The starting design is a nanobody that rests all three of its binding loops on a putative quinol monooxygenase from Serratia, covering a helix, a strand and the loop between them.

Starting design: EVQLVESGGGLVEAGGSLRLSCVASGLDFPFVIMAWFRQVPGQEREFVSHIGLTDARTYYADSVKGRFTISRDNAKNAMYLQMNELKPDDTAVYYCAARRVRRNQGLGPESYEFWGQGTQVTVSS

Target: MEVRVIATLQAKPDSIEVVSDAVHEIIEASRLEVGNLQYDLHRDMDQPGTFVFFERWASSEALEKHNATEHFKRFVSQVDGKLEALDIKKLKKIA

A model of the two together, with the target as the first chain:
């Protein structure tokens, strides 16, 4: 069953460039994963330094495999200590 | 639902070593801040160590610095505390704690949302 993810990352004011680079860097490799159906980056129109991913994964297992990839681990290392806030919502489509 | 389960406590002689483990479920690993606290009966919980999203960001109470090492394995949803050169003063119930990444968080126990049940560590002379 598909899993949809909305991930909102708010960079610390002094880390916006670093976080921006990290969120851009992870996109290509994530889209190449077998279980990835969508991996789109957005920037909040009103809040500089707030980034939002819209993701679709073929299954919970595919999302777990994504979290084990080297590109995901690199991303985590790049943003560690750089975030003011983080919110992750795992969703099922119901309509 | 969020659950934190500690293990690895026990009885050890002074100068010995123990490794504590905390396995988490229901949290969005790796995007959680985790910590160890300890408590002696009749006293408040004492900060021991905390770890950021990776092993690169660790902090220790002065009383354990150089003897304890905190680490995490995000693939296993786990955090560890390697405890070396144990002293009788390290005797306590050790608690795993976790929180989400949030603005203006302090280091005290009031900043942590989720707690395990604790594991007893007893260090004999």
């Amino acid at each position: 069953m598909e899993v949809r993810v909305i991930a909102t990352l708010q960079a610390k004011p002094d880390s916006i460039e670093v976080v921006s680079d990290a969120v851009h860097e992870i996109i290509e490799a994530s889209r190449l994963e077998v279980g990835n159906l969508q991996y789109d980056l957005h920037r909040d129109m009103d809040q500089p330094g707030t980034f939002v991913f819209f993701e679709r994964w073929a299954s919970s297992e595919a999302l777990e495999k994504h979290n084990a990839t080297e590109h995901f681990k690199r991303f985590v290392s790049q943003v560690d200590g750089k975030l003011e806030a983080l919110d992750i919502k795992k969703l099922k489509k119901i309509a | 639902e969020v659950q934190l389960v500690e293990s690895g406590g026990g009885l050890v002689e002074a100068g010995g070593s123990l490794r504590l483990s905390c396995v988490a479920s229901g949290l969005d690993f790796p995007f959680v801040i985790m910590a160890w606290f300890r408590q002696v009966p009749g006293q408040e919980r004492e900060f021991v160590s905390h770890i950021g999203l990776t092993d690169a960001r660790t902090y220790y109470a002065d009383s354990v610095k150089g003897r304890f090492t905190i680490s995490r394995d995000n693939a296993k949803n786990a955090m560890y505390l390697q405890m070396n050169e144990l002293k009788p003063d390290d005797t306590a119930v050790y608690y795993c704690a976790a929180r989400r990444v949030r603005r203006n968080q302090g280091l005290g126990p009031e900043s942590y949302e989720f707690w395990g049940q604790g594991t007893q560590v007893t260090v004999s002379s």

All structures here are predicted, and each outcome comes from comparing computed interfaces, not from measurement. Residues are numbered sequentially along each chain, not by an antibody scheme.

In the binder's CDR1, Asp28 forms a salt bridge with target Lys90, while Pro30 and Phe31 cover a hydrophobic patch around target Phe72. In CDR2, Leu53, Thr54 and Arg57 gather around target Asp80. In CDR3, Val101 lies against target Leu83 and Ala85, and Arg103 pairs with target Glu84 through both backbone and side chain.

Q: What happens when the binder's CDR2 takes Leu53 to Gln and Arg57 to Glu?

A: The mutant is far less likely to bind than the starting design, by the model. Both original residues lie against target Asp80, and the mutant cannot be placed reliably. Glutamate may be repelled by that aspartate, while glutamine gives up a hydrophobic surface.

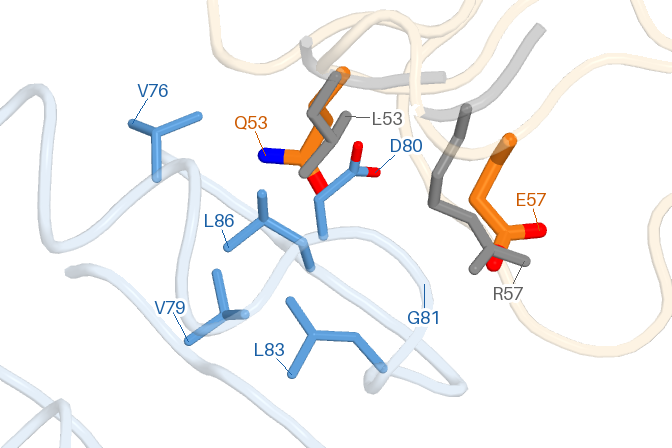
Leu53 to Gln and Arg57 to Glu near target Val76, Asp80 and Gly81, with old side chains gray, new ones orange and target residues blue. Dashes in these pictures mark polar contacts in a single prediction; only those that persist from model to model count as bonds in the text.

Q: How about Phe31 to Tyr in CDR1, with Thr54 to Met in CDR2?

A: The calculation disfavors this pair, so the starting design stays. Phe31 sits among target Phe72, Phe75, Val76, Leu86 and Ile88, and Thr54 hydrogen-bonds to target Asp80. The mutant's position is uncertain, but tyrosine would bring a hydroxyl into an oily patch, and methionine lacks the hydroxyl that suits aspartate.

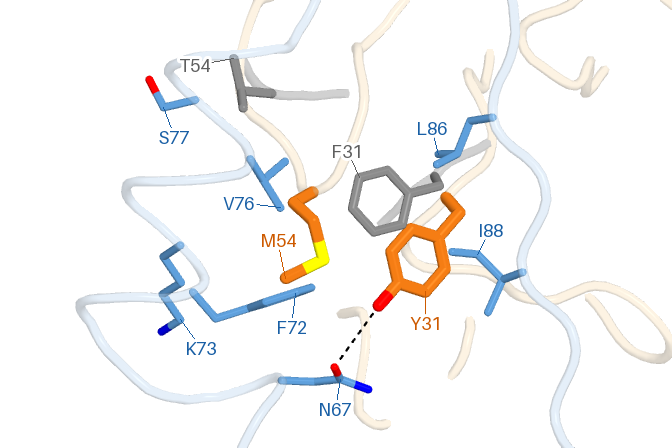
Phe31 to Tyr and Thr54 to Met, with target Phe72, Val76, Leu86 and Ile88.

Q: What comes of Phe31 to Leu, together with Asn104 to Gly in CDR3?

A: These mutations are predicted to boost binding, and both enter the best design so far. Leu31 keeps target Phe72, Leu86 and Ile88 but releases Phe75 and Val76, and binder Leu53 now reaches that valine. The smaller side chain may let the loops settle more comfortably. Position 104 makes no lasting contact either way, though glycine could contribute through backbone flexibility.

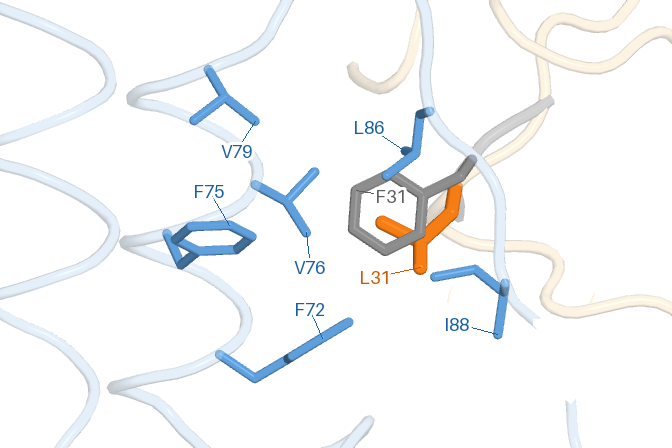
Phe31 to Leu among target Phe72, Phe75, Val76, Leu86 and Ile88.

Q: How does this design respond to Asp28 to Glu and Arg57 to Ala?

A: The mutant is strongly disfavored by the calculation. Glu28 keeps the salt bridge to target Lys90 and trades contact with target Ile88 for a hydrogen bond to target Asn67. Ala57 only grazes target Asp80, where arginine covered both it and Gly81. That lost coverage is a plausible cost.

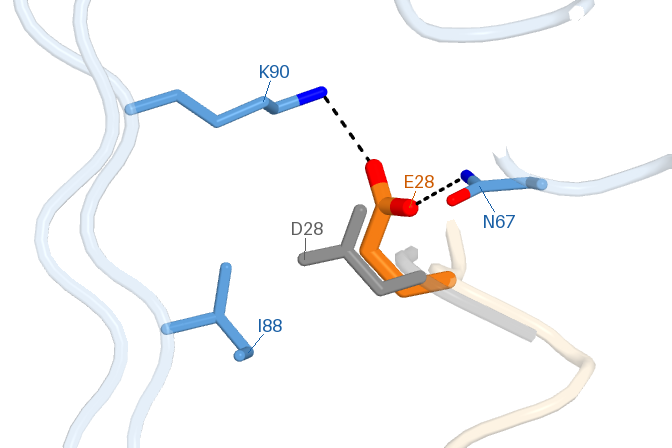
Asp28 to Glu beside target Asn67, Ile88 and Lys90.

Q: What if the mutations are Asp28 to Arg and Leu53 to Ile?

A: Predicted binding diminishes sharply, and no dependable arrangement emerges. Arginine would put a positive charge where Asp28 pairs with target Lys90. Isoleucine branches closer to the backbone than leucine and may fit less well against target Val76 and Asp80.

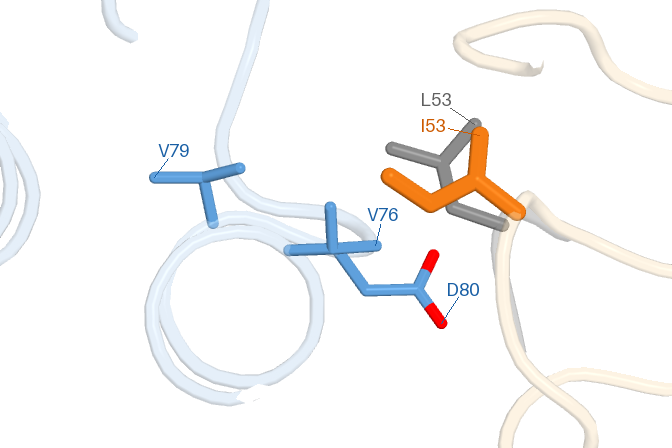
Leu53 to Ile, laid onto the earlier design's pose, with target Val76, Val79 and Asp80.

Q: And Asp28 to Ile with Thr54 to Arg?

A: By the model, this mutant is much less likely to bind. Its contacts are unresolved, but isoleucine cannot replace the salt bridge to target Lys90. Arginine complements target Asp80 in charge, yet may be too long for the spot where threonine hydrogen-bonds at close range.

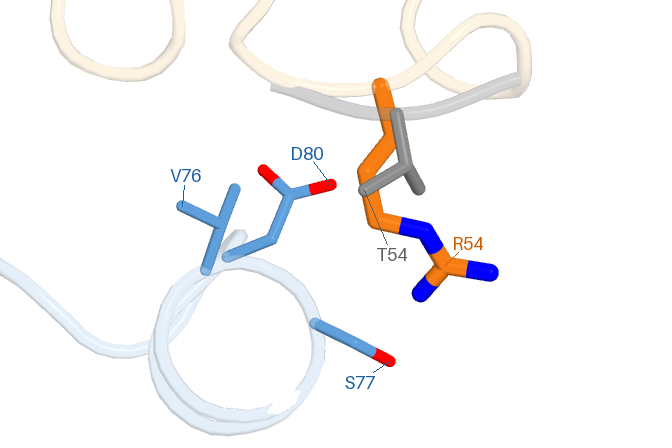
Thr54 to Arg near target Val76, Ser77 and Asp80.

Q: What do the neighboring CDR2 mutations Gly52 to Asp and Leu53 to Ile do?

A: They are heavily disfavored, and the calculation finds no convincing placement. Gly52 just brushes target Asp80, so an aspartate there could add both crowding and repulsion. Isoleucine may also disturb the contacts of Leu53 with target Val76 and Asp80, but its share cannot be separated.

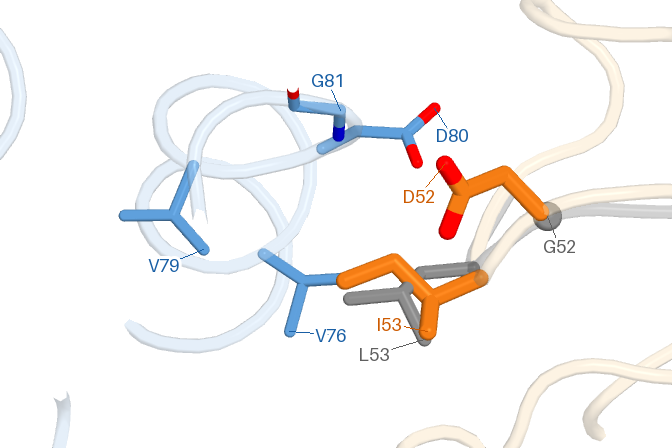
Gly52 to Asp and Leu53 to Ile, with target Val76, Asp80 and Gly81.

Q: How do Asp28 to Val and Leu53 to Tyr fare?

A: They are predicted to diminish binding greatly, leaving the binder's position unclear. Valine has no charge to offer target Lys90, and tyrosine's ring may be too bulky for the space that leucine fills beside target Val76.

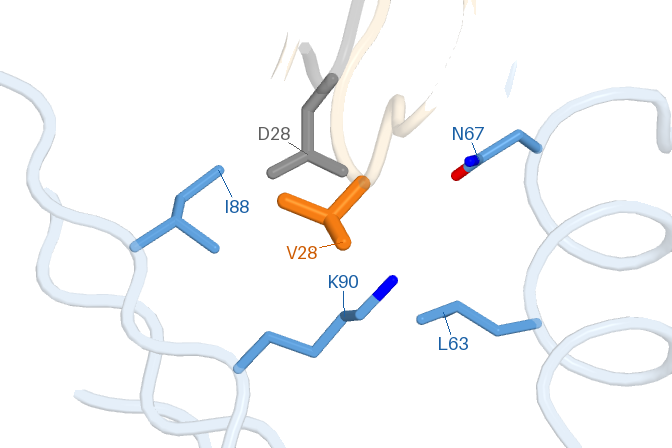
Asp28 to Val near target Leu63, Asn67, Ile88 and Lys90.

Q: What follows from Ile33 to Glu in CDR1 and Asp55 to Asn in CDR2?

A: The calculation favors the mutant, which becomes the best design so far. The contacts do not explain why. Neither old residue touches the target consistently, nor does Asn55. Glu33 even sits near the like charge of target Asp80, and binder Val101 loses some packing against target Leu86.

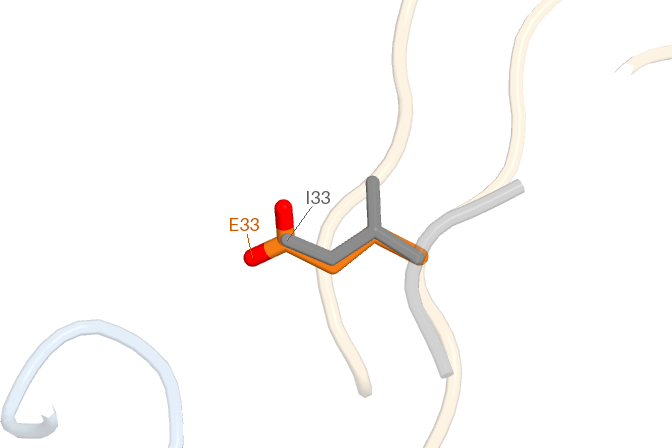
Ile33 to Glu, with no target residue close enough to be drawn.

Q: In CDR3, what is the effect of Val101 to Ile and Arg103 to Lys?

A: This mutant is more likely to bind, by the model, and both mutations carry forward. Like valine, Ile101 rests on target Leu83 and Ala85 and makes a backbone hydrogen bond with target Leu86. Arg103 has by now only its backbone bond to target Glu84, whereas Lys103 also restores packing and the salt bridge. That pairing may explain the gain, although isoleucine's extra bulk could contribute.

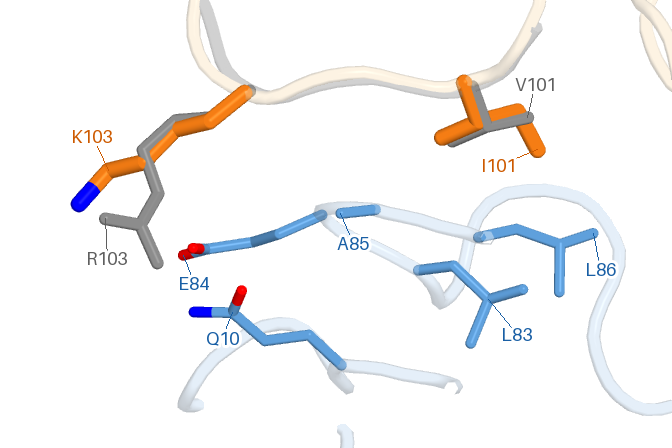
Val101 to Ile and Arg103 to Lys along target Leu83, Glu84, Ala85 and Leu86.

Q: What about Leu31 to Met combined with Gly52 to Leu?

A: The pair is predicted to diminish binding. Met31 touches the same target residues as leucine, and Leu52 only skims target Asp80 and Gly81. Nearby, binder Arg57 swaps its salt bridge with target Asp80 for a hydrogen bond to that residue's backbone and approaches the positive target Lys82. Added bulk at 52 may be nudging CDR2 out of place.

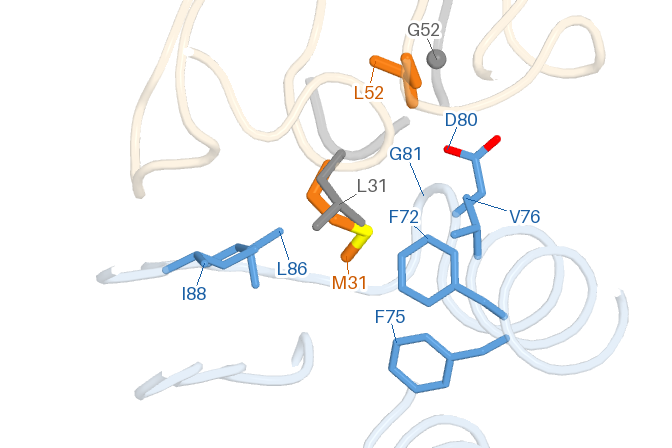
Leu31 to Met and Gly52 to Leu, with target Phe72, Asp80, Gly81 and Leu86.

Q: Where do Thr54 to Arg and Ile101 to Ser lead?

A: The model makes binding far less likely and settles on no trustworthy complex. Thr54 fits against target Val76, Ser77 and Asp80, a space arginine probably overfills. Small, polar serine would also cover target Leu83 and Ala85 less well than isoleucine.

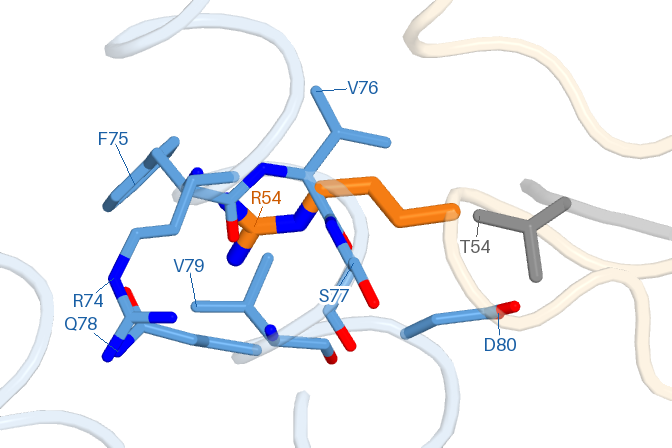
Thr54 to Arg, laid onto the earlier design's pose, with target Val76, Ser77 and Asp80.

Q: How does Arg57 to Tyr work alongside Ile101 to Val?

A: The calculation strongly disfavors the combination. Tyr57 still covers target Asp80 and Gly81 and hydrogen-bonds to target Lys82, but the salt bridge to the aspartate is gone. Val101 keeps isoleucine's contacts and adds packing on target Leu86, so the missing charge at 57 seems the likelier cause.

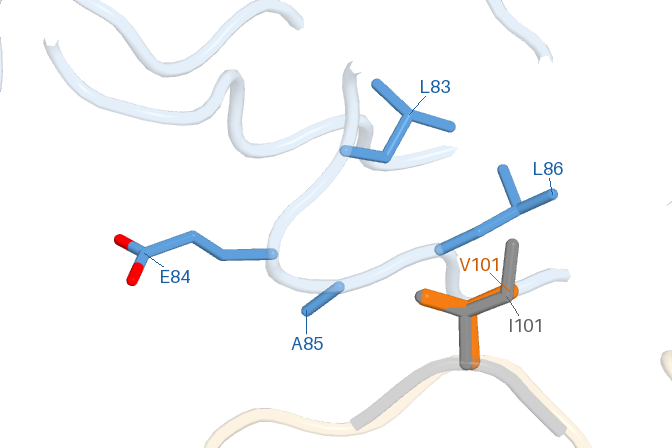
Ile101 to Val beside target Leu83, Ala85 and Leu86.

Q: And if Ile101 to Val comes with Gly52 to Phe?

A: Predicted binding falls steeply. The contacts offer little explanation: Phe52, like glycine, hardly reaches target Asp80, and Val101 holds on to the target strand. Perhaps CDR2 needs the compactness or backbone freedom of glycine.

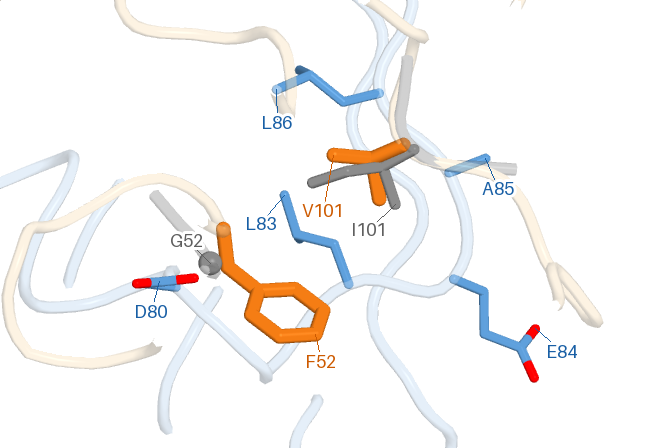
Ile101 to Val and Gly52 to Phe, with target Asp80, Leu83, Ala85 and Leu86.

Q: What results from Leu31 to Pro and Arg57 to Gly?

A: The mutant is much less likely to bind, by the model. Pro31 loses target Phe72 and only brushes target Leu86 and Ile88. Gly57 has no side chain to pair with target Asp80. The interface thins under both CDR1 and CDR2, which probably accounts for the drop.

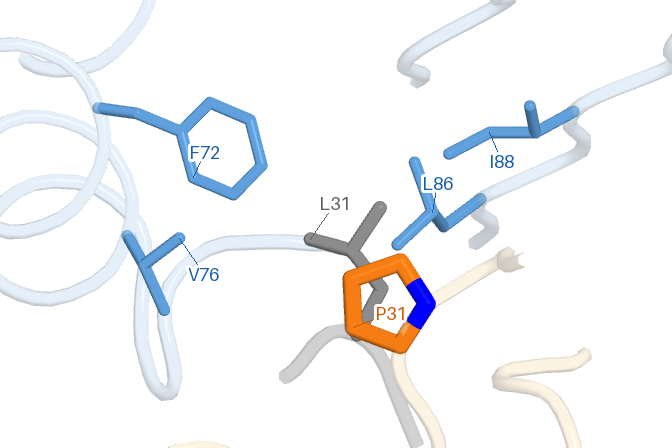
Leu31 to Pro facing target Phe72, Val76, Leu86 and Ile88.

Q: At the same positions, what of Leu31 to Val and Arg57 to Ser?

A: This mutant is disfavored by the calculation. The shorter Val31 reaches target Leu86 but misses Phe72 and Ile88 in the same patch. Ser57 replaces arginine's packing and salt bridge with a hydrogen bond to target Asp80, which may be partial compensation.

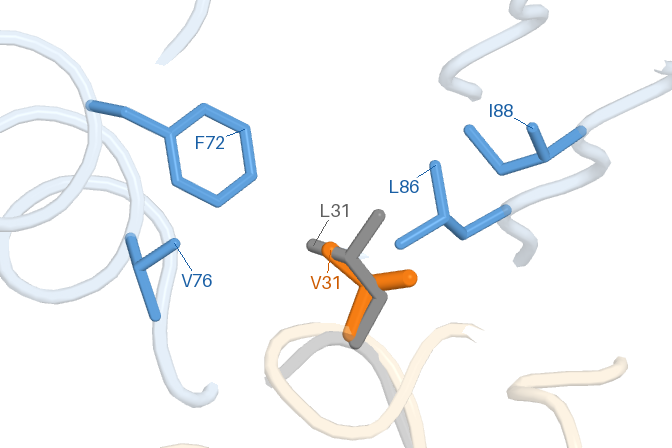
Leu31 to Val with target Phe72, Val76, Leu86 and Ile88.

Q: What happens with Asp28 to Gly in CDR1 and Arg102 to Leu in CDR3?

A: Binding is predicted to diminish by a wide margin. Gly28 gives up the salt bridge to target Lys90. Arg102 donates a hydrogen bond to the backbone of target Leu86, while Leu102 merely grazes target Glu84. Losing these polar links along the strand probably outweighs the new packing of binder Ile101 on target Leu86.

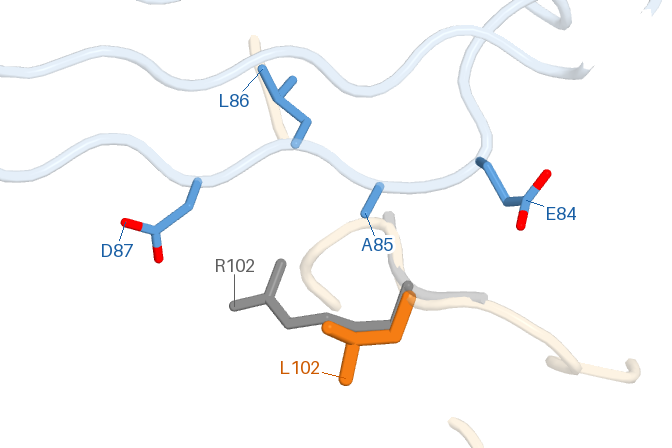
Arg102 to Leu near target Glu84, Ala85, Leu86 and Asp87.

The best design overall carries Phe31 to Leu, Ile33 to Glu, Asp55 to Asn, Val101 to Ile, Arg103 to Lys and Asn104 to Gly. By the model, it is far more likely to bind than the starting design, and its interface is predicted with confidence.

Final design: EVQLVESGGGLVEAGGSLRLSCVASGLDFPLVEMAWFRQVPGQEREFVSHIGLTNARTYYADSVKGRFTISRDNAKNAMYLQMNELKPDDTAVYYCAARRIRKGQGLGPESYEFWGQGTQVTVSS

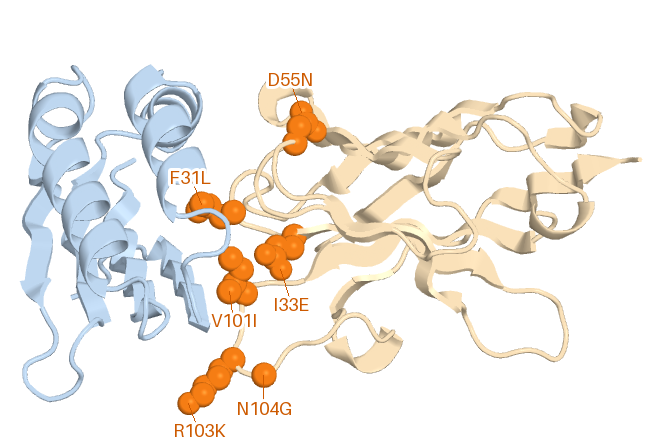
The whole final complex, with the target pale blue, the binder pale orange and side chains that differ from the start as orange spheres.

Because the mutations come in pairs, preferences at single positions are inferences. In CDR1, the predictions favor aspartate at 28 facing target Lys90, and a medium-sized hydrophobic residue, leucine, at 31 to span target Phe72, Leu86 and Ile88. In CDR2, they favor a close fit around target Asp80, with glycine at 52, leucine at 53, a hydrogen-bonding threonine at 54 and a positive arginine at 57. In CDR3, they favor backbone pairing with the target strand, supported by a hydrophobic residue at 101, a hydrogen-bond donor at 102 and lysine at 103 opposite target Glu84. They disfavor removing or reversing the charges at binder positions 28 and 57, adding bulk at 52 through 54, and shrinking residue 31 until it no longer reaches target Phe72.